Editing a minibinder against a phage tail fiber protein

An arginine on a beta strand of the target, a phage tail fiber protein from Escherichia coli, offers a binder two kinds of chemistry: a charged tip for salt bridges and a long carbon stem for packing. Valines and a tryptophan share its strand.

Target sequence: MVTVPIKNNLYNLPFTVLCEVHKNWHKTPNAAPRVFETSGNQTGAAIILGFGRATDHDGFPYCDIGGSSPRVNENASLEKMVIGMRVKANQLTCAISNGRISSETKTTWTYIKSSATICIGGKTNTGERHLFGHVRNVRVWHKALTDTQLSENCLRWLT

The starting design, a 65-residue minibinder: FSAVYGGPYPLKLDDDGTLVLAFRKLTEKEIKKAEKLGFIVEEKTAKDSYSGETFIYYEIYRKDQ

Predicted complex (target, then binder):
């Protein structure tokens, strides 16, 4: 698990994040593993990309900001995959490398912008929620990729 | 078991991307290619919280971001 400082304005809307993940499990080995997580400094919400642990969607890719948690209903059995999130004014979207996406409407965004750190492969500040895998490229756009762009970028990483 | 893997993998740069974090050593050729595409490449260090070991990673970003 690795903690790195973030650049200011990384999280200004709209934005898109894609991460390449390598793992050998398809059901989570512990509490909901993180691929990408920012720290909250006080009451701010973290920006979260990872895998769910709930009984009926264990190991399903998802992202979360402030309790909105779109997830892809997909078997996460792939050893290599791209997982991502897209955030715009009224929508949070999770995406994976087979081109599937899931979106939720959200009208209010709260997260820490300027003093947050990025934790890769675990939960910020605690070492919990370890991915038990590897994160390679983390790619960020300061725009909302279209569904087509998002799908195409995910597929290109697998080749 | 580290959450960051420094083995060989392709560096993925996009014409419209603004930031890449690369968790391996980059070759001089890779750095020059990124710079030709308009990126700034900054070498950084961080500590793995499990191993206590220092490792190198790269922030690759466009100046106007």

All structures and binding outcomes here are computational estimates, and none has been measured.

At the start, the binder's first strand pairs with the backbone of target Val138 and Val140, on either side of that arginine, Arg139. The binder's N-terminal loop lies along target His134, Val135 and Arg136. Each round edits the parent, the best design so far, and edits carry forward only if the variant comes out ahead in the prediction. Residues belong to the binder unless marked as the target's.

Round 1 combines two loop edits, p.Leu11Asp and p.Tyr50Ser, and the variant is predicted to bind worse. In the parent, Leu11 only grazes target Asn137, while Tyr50 rests against target His130. Serine may be too small to replace that ring, but the variant has no reliable modelled pose, and either edit could be responsible.

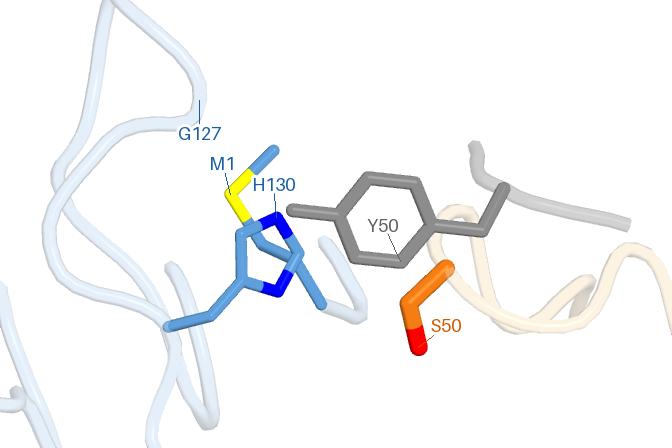
The p.Tyr50Ser edit, with the old side chain gray, the new one orange, and target Met1, Gly127 and His130 blue. Dashes in these pictures mark polar contacts in a single prediction; the text goes by what most predictions agree on, which may be fewer bonds.

Round 2 makes p.Tyr50Asn and p.Tyr57Asn, which come out far behind in the prediction. They remove the rings that meet target His130 and, from the third strand, target Val4. Small, polar asparagines plausibly cover these surfaces poorly, though the new complex is too uncertain to show it.

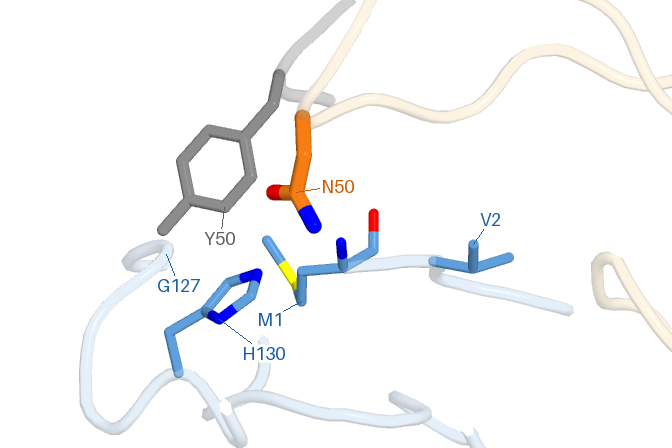
The p.Tyr50Asn edit, laid onto the parent's pose near target Met1, Val2, Gly127 and His130.

In round 3, p.Leu21His and p.Phe55Ala leave the prediction about level. His21 keeps the first strand's backbone hydrogen bond to target Val138 but loses leucine's packing there, and Ala55, on the third strand, scarcely reaches target Val2. The preserved strand pairing may be why these losses are tolerated. Neither edit is kept.

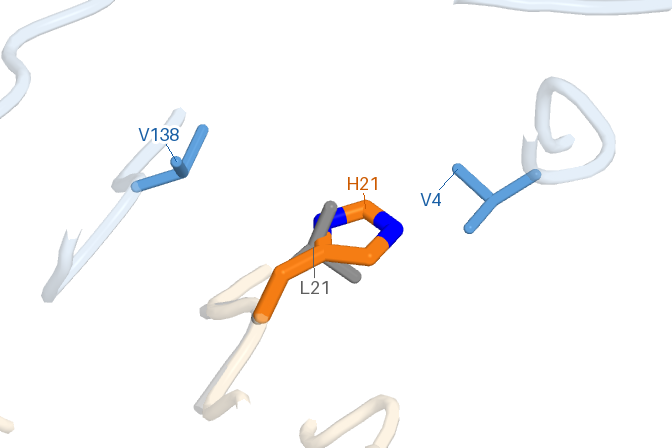
The p.Leu21His edit beside target Val4 and Val138.

Round 4 pairs p.Asp14Leu with p.Tyr57Phe, and the calculation disfavors them. The parent's loop residue Asp14 forms salt bridges with target Arg139 and Arg156, which leucine cannot do. Tyr57, against target Val4, gives up only its hydroxyl. The lost charge is a reasonable suspect, but the edits are not separated and no dependable pose emerges.

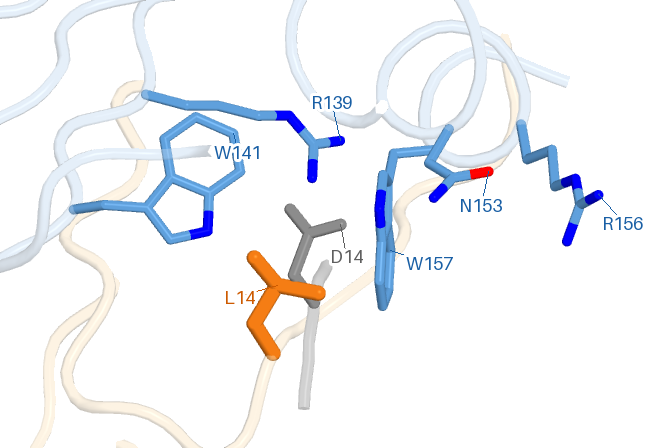
The p.Asp14Leu edit among target Arg139, Trp141, Arg156 and Trp157.

Round 5 introduces p.Phe1Met and p.Leu19Ala, and predicted binding worsens. In the parent, Phe1 lies against target His130, Phe132 and Gly133, while Leu19 on the first strand meets target Leu10 and Val140. Losing a ring and shortening a leucine could thin both patches, although the variant cannot be placed with confidence.

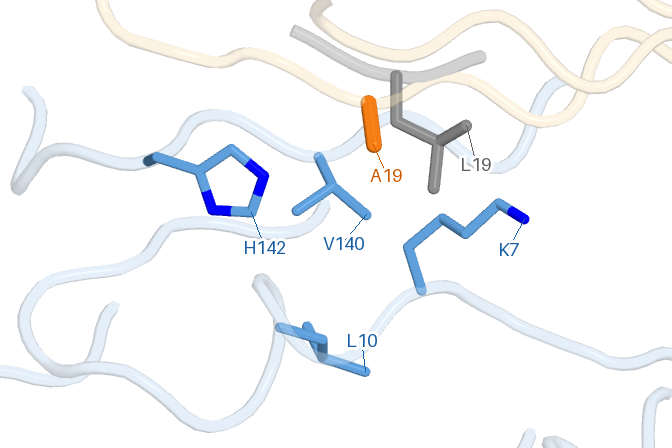
The p.Leu19Ala edit with target Lys7, Leu10, Val140 and His142.

Round 6 brings p.Asp16Glu and p.Gly17Ile, which come out ahead in the prediction. In the loop before the first strand, Glu16 keeps the salt bridge to target Lys143 but gives up contact with target Trp141. Ile17 now packs against that tryptophan and target Arg139, where glycine offered almost nothing. Elsewhere, Phe23 gains a backbone hydrogen bond to target Arg136, and Asp14 loses its bridge to target Arg139. The added nonpolar surface may help, but the credit belongs to the pair, and both enter the parent.

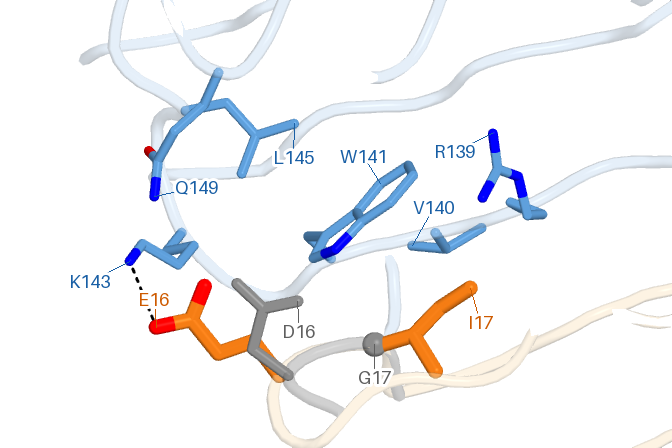
The p.Asp16Glu and p.Gly17Ile edits beside target Arg139, Val140, Trp141 and Lys143.

Round 7 makes p.Leu21Ile alone, and it is predicted to bind better. Isoleucine keeps both the backbone hydrogen bond and the packing with target Val138, so the contacts do not explain the gain. Side chains branched at the beta carbon generally suit strands, which may matter here. This variant becomes the parent.

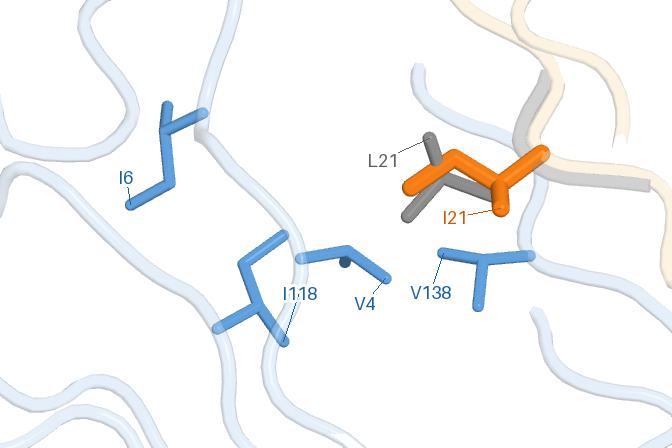
The p.Leu21Ile edit among target Val4, Ile6, Ile118 and Val138.

In round 8, p.Lys12Leu and p.Ile17Tyr are strongly disfavored by the calculation. Loop position 12 shifts its packing from target Trp157 to target Arg156. Tyr17 retains isoleucine's partners and adds a hydrogen bond to target Arg139, yet distant contacts disappear, including the backbone pairing of Ser49 with target Met1. The edits may shift the whole binder, at a cost that a new local bond cannot repay.

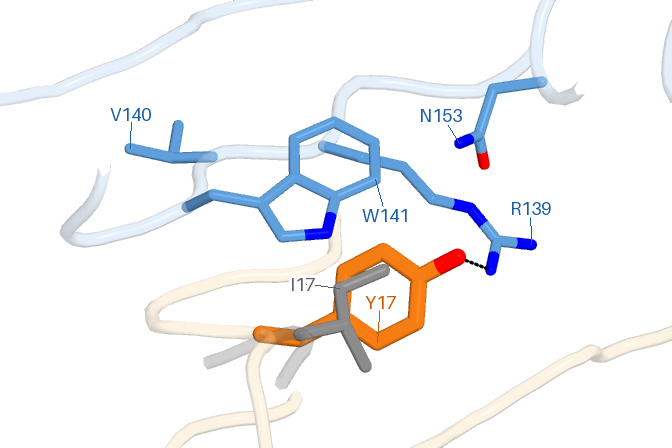
The p.Ile17Tyr edit near target Arg139, Val140, Trp141 and Asn153.

Round 9 applies p.Ile21Arg and p.Ala22Lys, and the result is predicted to bind far worse. The parent's Ile21 sits against target Val138, while Ala22 just brushes target Arg136 and Asn137. No trustworthy pose results, but long, positive side chains seem ill suited to a target strand of valines and arginines.

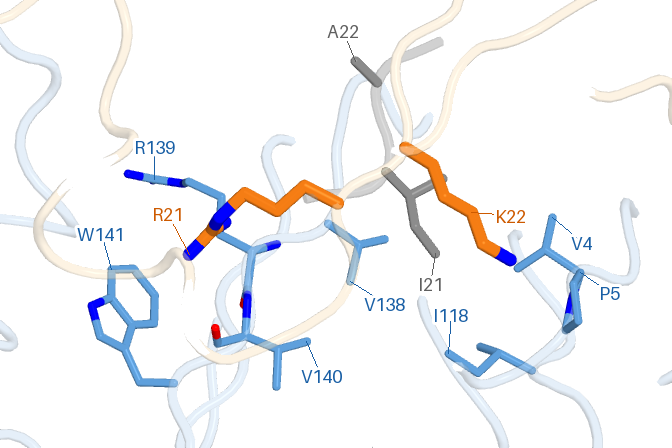
The p.Ile21Arg and p.Ala22Lys edits, laid onto the parent's pose near target Val4, Val138 and Arg139.

With p.Phe23Met and p.Gln65Leu, round 10 falls far behind in the prediction. Met23, just past the first strand, still meets target Ile120, Val135 and Arg136 and also reaches target Val2, but Ile21 loses its packing against target Val138. The C-terminal position 65 hardly touches the target in either form. Flexible methionine may support this region less well than a flat ring, though its effect is not isolated.

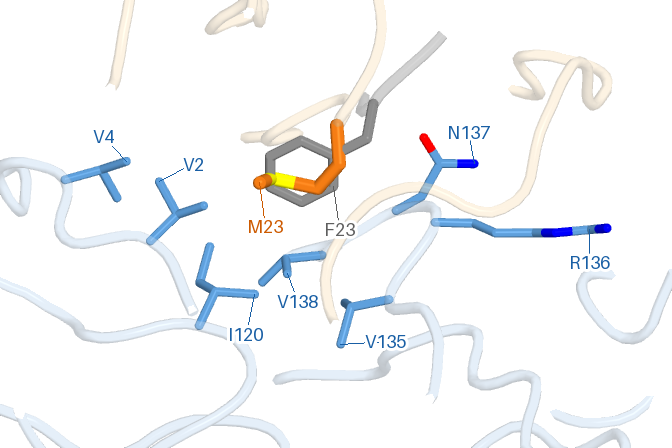
The p.Phe23Met edit among target Val2, Ile120, Val135 and Arg136.

Round 11 combines p.Ser2Pro and p.Tyr5Lys, and the calculation favors them. In the N-terminal loop, Pro2 loses serine's backbone hydrogen bond to target His134. Lys5 still lies against that histidine, no longer packs against target Arg136, and gains a backbone bond with target Val135. Since that bond uses main-chain atoms, the benefit may come from loop shape more than charge. Both edits pass into the parent.

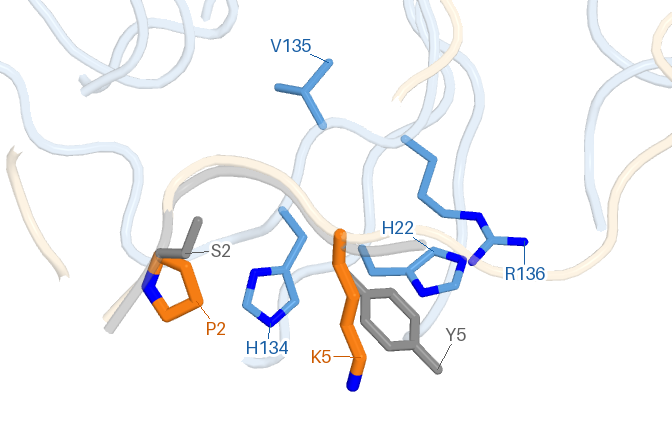
The p.Ser2Pro and p.Tyr5Lys edits with target His22, His134, Val135 and Arg136.

Round 12 makes p.Phe23Tyr, and predicted binding is much worse. The ring keeps target Ile120, Val135 and Arg136 but loses target Val4, while Pro10 and Leu11 lose backbone hydrogen bonds to target Arg139. The only addition is a hydroxyl, which probably fits badly in these largely nonpolar surroundings. Together with round 10, this suggests that both shape and polarity matter here.

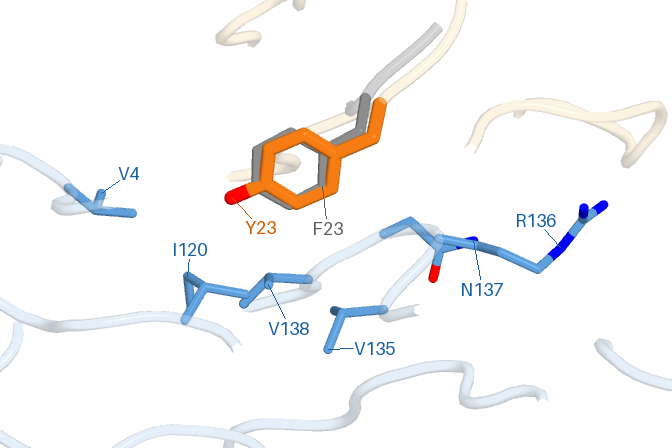
The p.Phe23Tyr edit among target Val4, Ile120, Val135 and Arg136.

In round 13, p.Phe55Pro makes essentially no difference to the prediction. Phenylalanine packs against target Val2, whereas proline makes no lasting contact. As with alanine in round 3, the ring appears dispensable, but the parent keeps it.

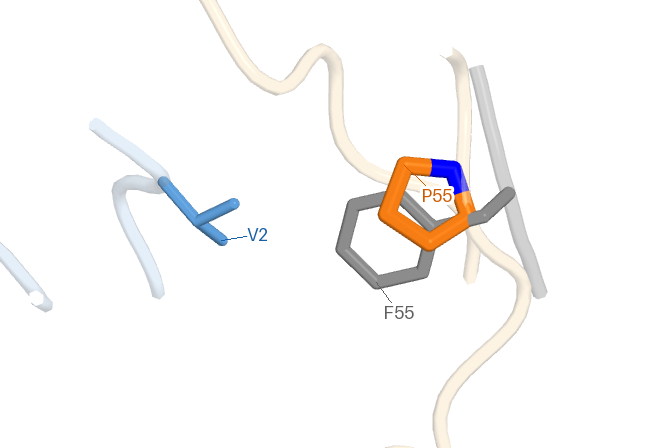
The p.Phe55Pro edit beside target Val2.

Round 14 introduces p.Ala3Asp, which the calculation disfavors heavily. Ala3 nestles against target Met1 and Gly121 and pairs its backbone with target Val135. Aspartate holds none of these contacts, and nearby Phe1 and Val4 lose packing too. A larger, charged side chain probably cannot fit this snug spot and displaces the loop.

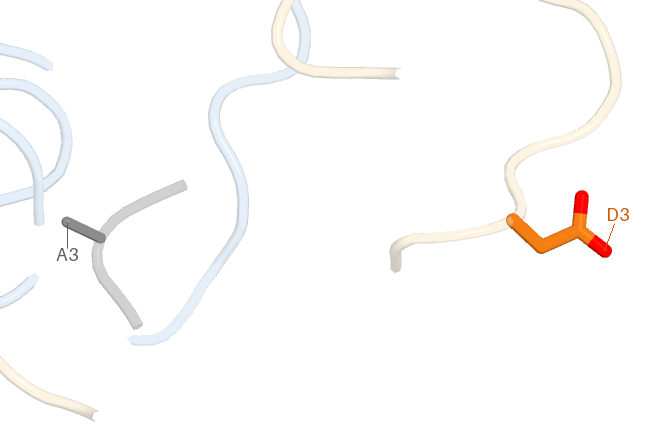
The p.Ala3Asp edit, with the parent laid onto the variant's pose.

Round 15 brings p.Gly7Glu, and the variant comes out behind in the prediction. Gly7 only skims target Arg136, while Glu7 forms a backbone hydrogen bond to it. However, Gly6 loses its own bond to that arginine, and Lys5 its pairing with target Val135. Glycine may permit a loop shape that serves its neighbors better.

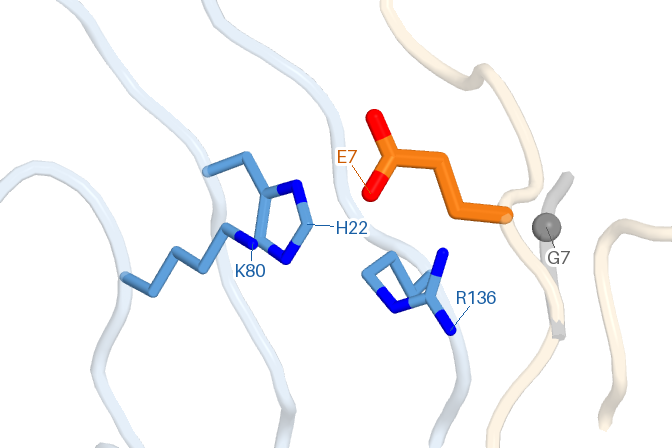
The p.Gly7Glu edit near target His22, Lys80 and Arg136.

Round 16 applies p.Val4Thr, which is predicted to bind worse. The binder's Val4 packs against target Val2, but threonine finds no stable partner, and Lys5 again loses its bond to target Val135. The two side chains are similar in shape, so trading a methyl for a hydroxyl at a nonpolar contact is the likely cost.

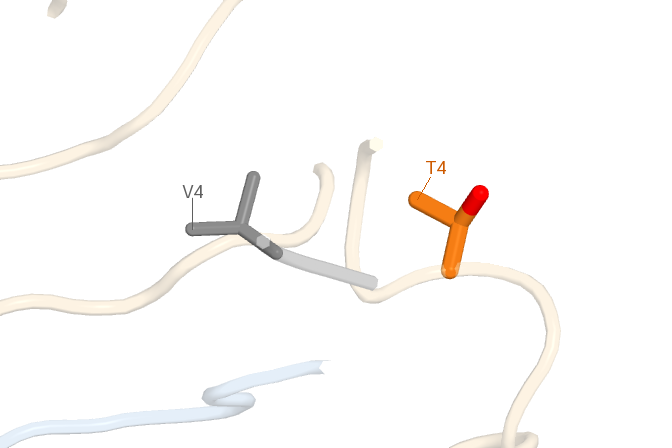
The p.Val4Thr edit, with the parent laid onto the variant's pose.

The best design overall comes from round 11 and is predicted to bind far better than the start, with a confidently modelled interface. It carries p.Ser2Pro, p.Tyr5Lys, p.Asp16Glu, p.Gly17Ile and p.Leu21Ile.

Final sequence: FPAVKGGPYPLKLDDEITLVIAFRKLTEKEIKKAEKLGFIVEEKTAKDSYSGETFIYYEIYRKDQ

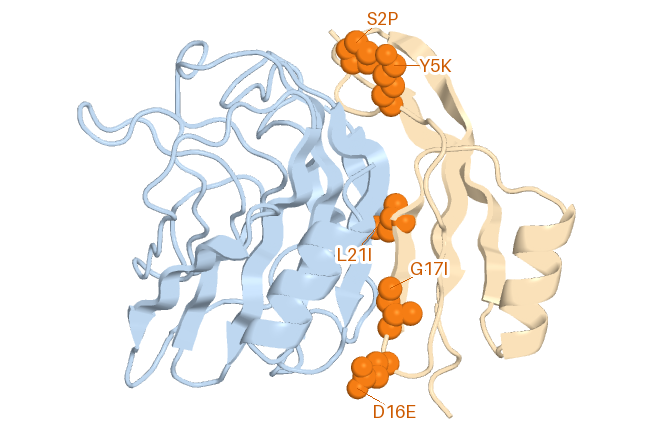
The whole final complex, with the target pale blue, the binder pale orange, and side chains that differ from the start as orange spheres.

The predictions favor a binder whose residues 18 to 23 pair backbone to backbone with target Arg136, Val138 and Val140, with isoleucine at 21 and phenylalanine at 23. Just before that stretch, they favor glutamate at 16 together with isoleucine at 17, facing target Lys143, Arg139 and Trp141. The N-terminal loop does best with small Ala3, nonpolar Val4, flexible Gly7, and Pro2 combined with Lys5. Paired edits give weaker support for keeping Phe1, Lys12, Asp14, Leu19, Tyr50 and Tyr57, while position 55 tolerates losing its ring. The changes to avoid, according to the calculation, are a negative charge at 3 or 7, a hydroxyl at 4 or 23, and positive charges at 21 and 22 together.